# Swapping side chains on an antibody against a double-stranded RNA binding protein

The target was a double-stranded RNA binding protein from Crocosphaera watsonii.

Target sequence: MDNPVGDVMNLIKKYRLKKPDFQFKKNQGKWQCTCVITLEDTQLRETALGQTKKEVKTQTARAILPILKEHLQSS

Starting antibody Fv, numbered sequentially along each chain: VH: QVELVQSGAEVKKPGESLKISCKGSGYTNNDFWIGWVRQAPGKGLEWMGIIYLENGFTRYSPSFQGQVTISADKSISTAYLQWSSLKASDTAMYYCATFRVRTGRFDYWGQGTLVTVSS VL: DIALTQPASVSGSPGQSITISCTGTSSDVGDLNYVSWYQQHPGKAPKLMIYDVSKRPSGVSNRFSGSKSGNTASLTISGLQAEDEADYYCSSLASNDRGAVFGGGTKLTVL

In silico complex, binder last:
């Protein structure tokens, strides 16, 4: 069982990055989560829709995690 | 050296389903993206979508959203491109390639899979 | 989305230099930071020749160079050889979407 929110937070701690911003709203009867990670030279942003707040937070973290990893590898 | 080997050529009829594969080797983990690129006969390259092999996250080009399914089996380092109902206009060469999501480049390309859809 | 415009064809003689252009939309000025160039011989998969505007992968001849000015990227091939005859595609990172956009391709003929 994966834990993409935990994996994101571990990278945040390891690289001493600013805390991710998880924003929630209800959109046409579904939950929406947008995760924003603000970095020194750019901003990473991913959004997901789903049935529950937990589901959309997990899906949004799953989307942003590999992008964050690639950014940190290229630095 | 990274290597991508695609499944063999396919000859299909309109309405049939199809799943083609792209198997990778020469890298030590699944922490990379695979992109699918279409090239219709005599035409240019079109980006279809990408998948992160480790967790299966996908993103589609707007032109292909809802038209195909991209999936992966990380246990065998393989990505898939799938149609539920082929059209004659799906006749094309289909390439997979390793993709760098931050820069939009394709580093290593498979040999291509020719898909021919005709009645 | 960015549209990338390339000439349909270019030609040159052996030993000459040629340049292939790749122009983005004017509304996207200065946003072509990650341009790549691909060479495709008939019946073959594309091959990465230039990335990040001007960088060469290992194993690519220094006869191939890339540059950018304004909203136009350029691939320059010096000392043209018969084997350079191929189709060439530029690509860029799609605006804000972490995908790719390809130019329409340029056929290079070596006369």
């Amino acid at each position: 069982m994966d834990n993409p929110v935990g994996d994101v937070m571990n990278l945040i701690k390891k690289y001493r990055l600013k805390k991710p911003d998880f924003q929630f709203k209800k959109n046409q009867g579904k939950w929406q989560c947008t995760c924003v990670i603000t970095l020194e030279d750019t901003q990473l942003r991913e959004t997901a829709l789903g049935q529950t707040k937990k589901e959309v937070k997990t899906q949004t973290a799953r989307a942003i995690l590999p992008i964050l990893k690639e950014h940190l590898q290229s630095s | 050296q990274v290597e991508l080997v695609q499944s063999g050529a396919e000859v299909k009829k309109p309405g049939e389903s199809l799943k083609i594969s792209c198997k990778g080797s020469g890298y030590t983990n699944n922490d990379f993206w695979i992109g699918w690129v279409r090239q219709a006969p005599g035409k240019g390259l079109e980006w279809m979508g990408i998948i992160y092999l480790e967790n299966g996250f996908t993103r589609y080009s707007p032109s292909f959203q809802g038209q195909v399914t991209i999936s992966a089996d990380k246990s065998i380092s393989t990505a898939y491109l799938q149609w539920s109902s082929l059209k004659a206009s799906d006749t094309a060469m289909y390439y997979c390639a390793t993709f760098r999501v931050r820069t939009g480049r394709f580093d290593y390309w498979g040999q291509g899979t020719l898909v021919t859809v005709s009645s | 989305d960015i549209a990338l415009t390339q000439p349909a064809s270019v030609s040159g003689s052996p030993g000459q230099s040629i340049t292939i252009s790749c122009t983005g939309t004017s509304s996207d000025v200065g946003d072509l930071n990650y341009v790549s160039w691909y060479q495709q011989h008939p019946g073959k998969a594309p091959k990465l020749m230039i990335y990040d505007v001007s960088k060469r992968p290992s194993g690519v001849s220094n006869r191939f160079s890339g540059s950018k000015s304004g909203n136009t990227a350029s691939l320059t091939i010096s000392g043209l050889q018969a084997e350079d005859e191929a189709d060439y595609y530029c690509s860029s990172l799609a605006s804000n979407d972490r995908g790719a956009v390809f130019g329409g391709g340029t056929k290079l003929t070596v006369l």

Every structure here came from a model, and every effect on binding was predicted from those structures rather than measured.

## Trial 1: Heavy Asp31Tyr, Arg100Leu and Arg102Phe

Heavy Asp31Tyr in CDR-H1, together with heavy Arg100Leu and Arg102Phe in CDR-H3, gave a predicted loss against the starting design. The swaps traded charged side chains for greasier ones, but neither antibody could be placed reliably on the target, so contacts could not explain the result. The starting design remained the current lead.

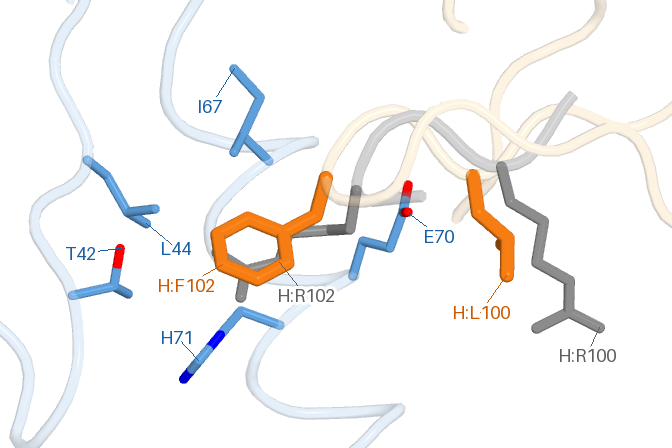
Heavy Arg102Phe and Arg100Leu with target Ile67, Glu70 and His71, showing old side chains in gray, new ones in orange and target residues in blue. Throughout, dashed lines are the polar contacts of just the one model drawn; a bond that most other predictions lack is treated as absent in the text.

## Trial 2: Light Arg98Tyr

Light Arg98Tyr, in CDR-L3, was predicted to be tolerated, with no real change either way. An aromatic ring replaced a positive charge, and the antibody's position on the target stayed uncertain. The swap was not kept.

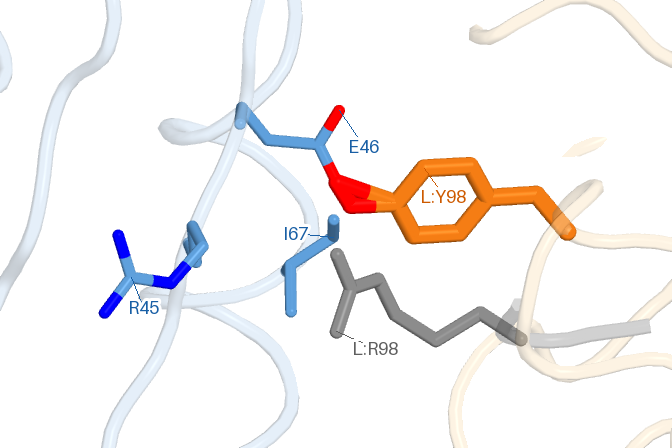
Light Arg98Tyr with target Arg45, Glu46 and Ile67.

## Trial 3: Heavy Asp31His

The CDR-H1 swap heavy Asp31His was predicted to be damaging and was dropped. This suggested that the negative charge was useful, although the modelled complex was too uncertain to identify a partner for it.

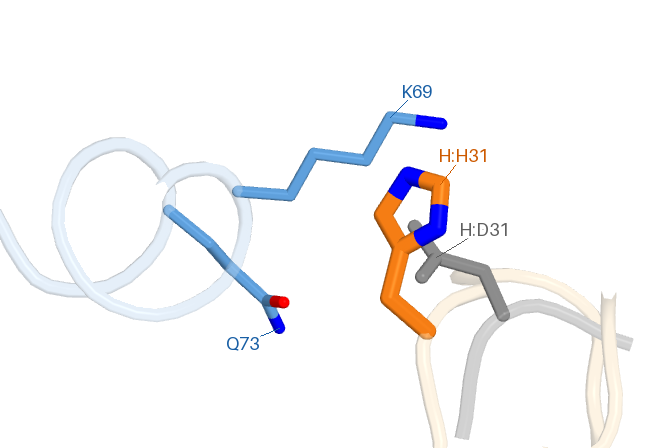
Heavy Asp31His with target Lys69 and Gln73.

## Trial 4: Heavy Phe57Trp and Val101Arg

Pairing heavy Phe57Trp in CDR-H2 with heavy Val101Arg in CDR-H3 led to a predicted loss. Both side chains grew and one gained a charge, but without a dependable structure or separate tests, neither could be blamed. Both swaps were discarded.

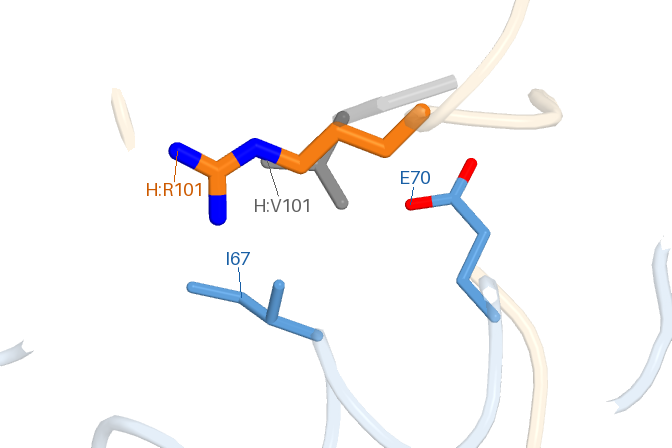
Heavy Val101Arg with target Ile67 and Glu70.

## Trial 5: Light Val29Gly

Light Val29Gly, in CDR-L1, came out about neutral in the prediction. Glycine removes the side chain and can loosen a loop, but the antibody still found no clear placement, and the current lead kept its valine.

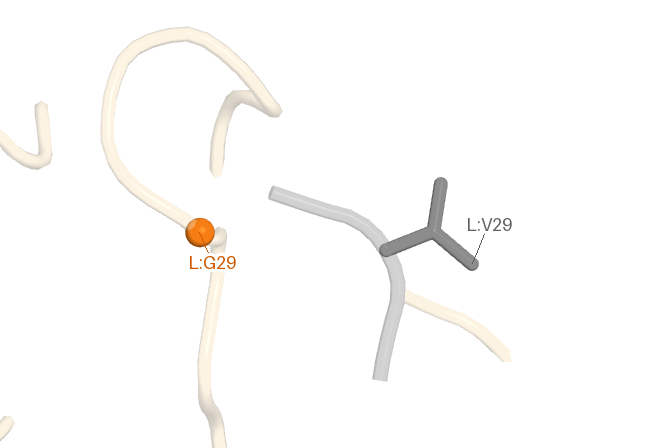
Light Val29Gly, with the old binder laid onto the new pose and no target residue near enough to draw.

## Trial 6: Heavy Asn55Asp and Phe57Val

Two CDR-H2 swaps, heavy Asn55Asp and Phe57Val, were together predicted to be damaging. One added a negative charge and the other shrank a hydrophobic side chain. There were no trustworthy contacts to help separate their effects, and the pair was set aside.

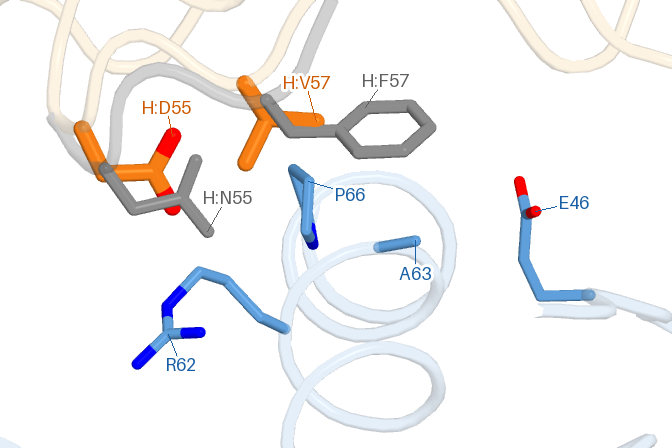
Heavy Asn55Asp and Phe57Val with target Glu46, Arg62, Ala63 and Pro66.

## Trial 7: Heavy Arg102Asn

Heavy Arg102Asn, in CDR-H3, produced a predicted gain and became the current lead. Where the arginine version had no settled position, this one docked in a defined way. Heavy Asn102 hydrogen-bonded to the backbone of target Ile67, rested against target Glu70 and bonded to that glutamate through its own backbone.

A short, neutral amide plausibly suited this stretch of target helix better than a long, charged arginine, since it could meet the backbone at close range.

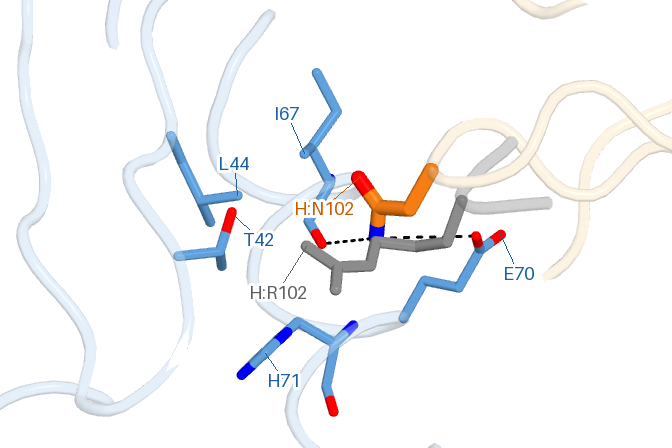
Heavy Arg102Asn with target Ile67, Glu70 and His71.

## Trial 8: Heavy Phe57Tyr and Val101Thr, light Arg98Tyr

Combining heavy Phe57Tyr, heavy Val101Thr and light Arg98Tyr caused a large predicted loss, and none was kept. In the current lead, heavy Phe57 lay against target Ala63, and heavy Val101 against target Ile67 and Glu70. Light Arg98 formed a salt bridge with target Glu46 and also leaned on target Ile67.

The variant no longer docked convincingly. Adding hydroxyls at nonpolar contacts could have contributed, as could removing the salt bridge.

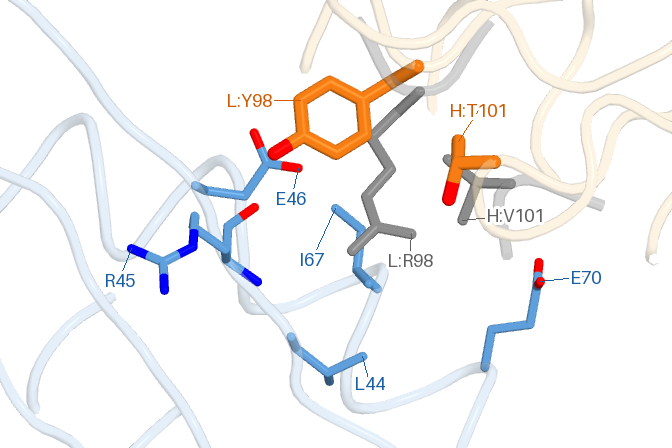
Light Arg98Tyr and heavy Val101Thr, laid onto the earlier design's pose, with target Arg45, Glu46, Ile67 and Glu70.

## Trial 9: Heavy Tyr52Phe and Phe57Val

Heavy Tyr52Phe and Phe57Val, both in CDR-H2, delivered a large predicted gain and were carried forward. The ring at heavy 52 stayed against target Pro66 after losing its hydroxyl. Heavy Val57 touched both Arg62 and Ala63 of the target, where phenylalanine had touched only Ala63. Elsewhere, heavy Asp31 came into contact with target Lys69.

Trimming these side chains may have let the loop settle more snugly onto the helix. Neither swap could take sole credit, and the same valine had been part of a losing pair in trial 6.

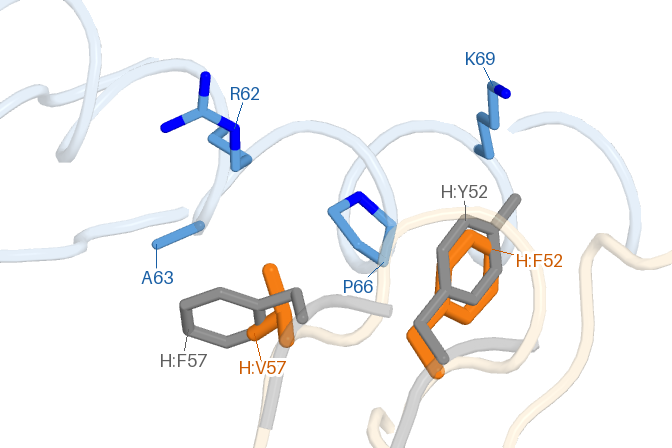
Heavy Phe57Val and Tyr52Phe with target Arg62, Ala63, Pro66 and Lys69.

## Trial 10: Heavy Phe32His and Arg59Tyr, light Asp97Asn

The combination of heavy Phe32His, heavy Arg59Tyr and light Asp97Asn was predicted to be advantageous, and all three entered the current lead. At heavy 59 in CDR-H2, a salt bridge to target Glu46 became a tyrosine hydrogen bond, while nearby heavy Asn55 gained packing against target Arg62.

Heavy 32 in CDR-H1 and light 97 in CDR-L3 made no consistent contact with the target before or after. They could still have influenced loop shape, so the gain belonged to the set.

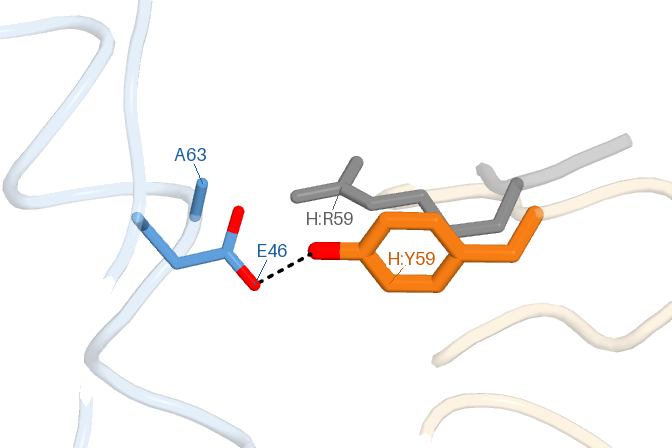
Heavy Arg59Tyr with target Glu46 and Ala63.

## Trial 11: Heavy Asn102Ser

Heavy Asn102Ser brought a predicted loss, so asparagine stayed. Serine hydrogen-bonded to target Glu70 and touched target His71, but lost the bond to the backbone of target Ile67. New contacts from heavy Trp33 to target Glu70 and from heavy Val57 to target Pro66 did not make up the difference. The backbone bond therefore seemed valuable, and serine was probably too short to make it.

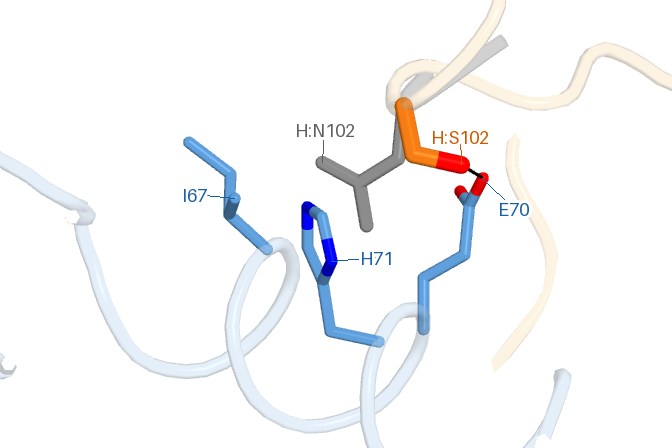
Heavy Asn102Ser with target Ile67, Glu70 and His71.

## Trial 12: Heavy Phe52Tyr and Asn102Arg, light Arg98Tyr

Two reversions, heavy Phe52Tyr and Asn102Arg, joined light Arg98Tyr in a variant predicted to be severely damaging. Heavy Tyr52 still sat on target Pro66, but heavy Arg102 lacked the bond to the target Ile67 backbone, and heavy Asp31 lost its packing against target Lys69. Light Tyr98 kept a bond to the target Arg45 backbone but exchanged the salt bridge with target Glu46 for a hydrogen bond and packing.

Any of these changes might have mattered, and the current lead stood.

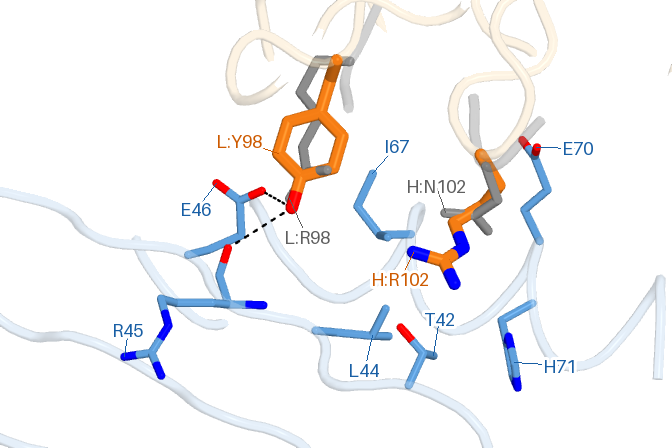
Heavy Asn102Arg and light Arg98Tyr with target Arg45, Glu46, Ile67 and Glu70.

## Trial 13: Heavy Val57Glu and Asn102Trp

With heavy Val57Glu and Asn102Trp came a large predicted loss, and both were rejected. The variant had no reliable placement, leaving only the old contacts as clues. Glutamate put a charge where valine had nestled against target Arg62 and Ala63, and tryptophan may have been too bulky for the spot beside target Ile67 and Glu70.

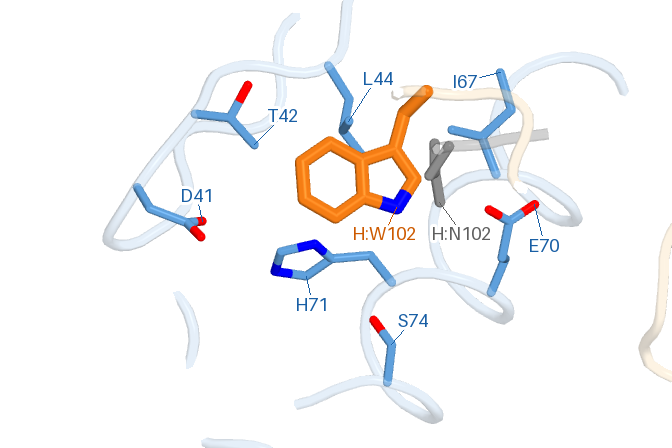
Heavy Asn102Trp with target Leu44, Ile67, Glu70 and His71.

## Trial 14: Heavy Tyr59Lys

Heavy Tyr59Lys was predicted to be tolerated, finishing about level with the current lead, which kept its tyrosine. Lysine turned the hydrogen bond with target Glu46 into a salt bridge. That glutamate apparently accepted either a neutral or a charged partner at this position.

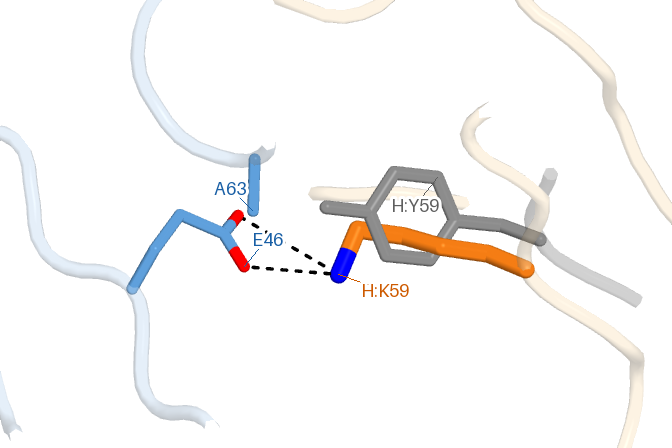
Heavy Tyr59Lys with target Glu46 and Ala63.

## Trial 15: Heavy Phe99Asp and Val101Ala, light Arg98Lys

Heavy Phe99Asp and Val101Ala in CDR-H3, plus light Arg98Lys, were predicted to be highly damaging and were not adopted. The antibody's position became uncertain again.

Heavy Phe99 had only grazed target Glu70, though its ring may have supported the loop. Alanine offered less surface than heavy Val101 for covering target Ile67. Lysine kept the charge of light Arg98 but has fewer hydrogen-bonding options, and the arginine had engaged both target Glu46 and the target Arg45 backbone. The trial could not distinguish among these explanations.

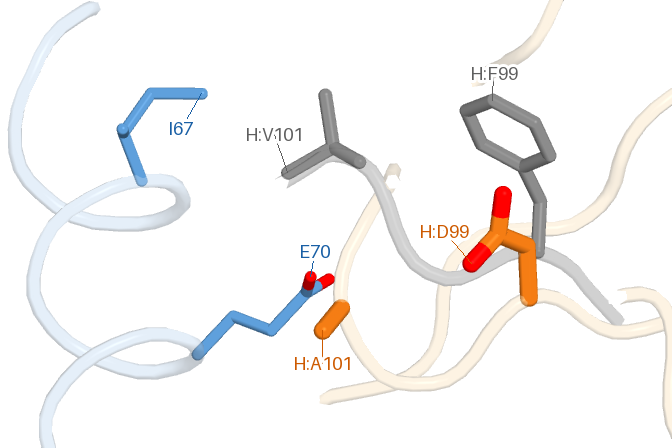
Heavy Val101Ala and Phe99Asp, laid onto the earlier design's pose, with target Ile67 and Glu70.

## Trial 16: Heavy Asn55Asp

On its own, heavy Asn55Asp resulted in a large predicted loss and was dropped. Asparagine had packed against target Arg62 and hydrogen-bonded to its backbone. Aspartate merely brushed target Arg62 and Pro66, and a new contact between heavy Val57 and that proline did not compensate.

An acid beside an arginine might look attractive, but aspartate's side chain cannot donate a hydrogen bond as asparagine's can, which probably cost the backbone contact. This swap may also have contributed to the loss in trial 6.

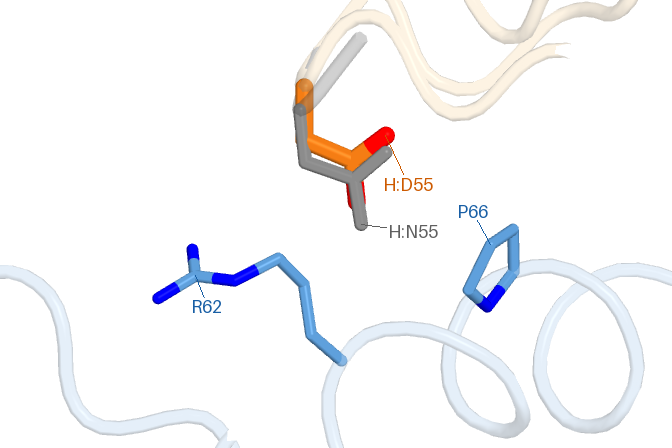
Heavy Asn55Asp with target Arg62 and Pro66.

## The resulting design

The best design overall came from trial 10 and showed a large predicted gain over the start. It carried heavy Phe32His, Tyr52Phe, Phe57Val, Arg59Tyr and Arg102Asn, along with light Asp97Asn.

Final sequence: VH: QVELVQSGAEVKKPGESLKISCKGSGYTNNDHWIGWVRQAPGKGLEWMGIIFLENGVTYYSPSFQGQVTISADKSISTAYLQWSSLKASDTAMYYCATFRVNTGRFDYWGQGTLVTVSS VL: DIALTQPASVSGSPGQSITISCTGTSSDVGDLNYVSWYQQHPGKAPKLMIYDVSKRPSGVSNRFSGSKSGNTASLTISGLQAEDEADYYCSSLASNNRGAVFGGGTKLTVL

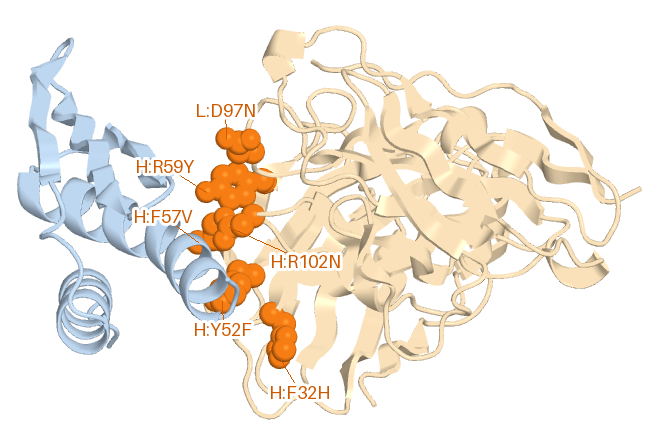
The whole final complex, with the target in pale blue, the binder in pale orange and side chains that differ from the start as orange spheres.

## What this target wants from a binder

The predictions favored an antibody covering the target's helical surface from Arg62 to Glu70 and reaching its strand at Arg45 and Glu46. The clearest evidence, from single swaps, was for asparagine at heavy 55 and heavy 102, bonding to the target backbone at Arg62 and Ile67 respectively.

Between those anchors, the favored design used hydrophobic packing: aromatic heavy Trp33 and Phe52 on target Pro66, compact heavy Val57 on target Arg62 and Ala63, and heavy Val101 on target Ile67. These preferences were less certain, since heavy Trp33 was never varied and the others changed only in combinations.

Around that patch, the predictions favored acidic heavy Asp31, which formed a salt bridge with target Lys69, and a hydrogen-bond donor such as tyrosine or lysine at heavy 59 for target Glu46. Light Arg98 also paired with that glutamate and looked worth keeping, although its only isolated swap, made before the antibody docked clearly, was neutral.

The swaps to avoid on these predictions were aspartate at heavy 55, serine or arginine at heavy 102 and histidine at heavy 31. Combinations that put bulky or polar side chains at heavy 57 or 101 also fared poorly. Where a small amide already met the target's backbone, the models preferred it to a charge, even with an opposite charge nearby.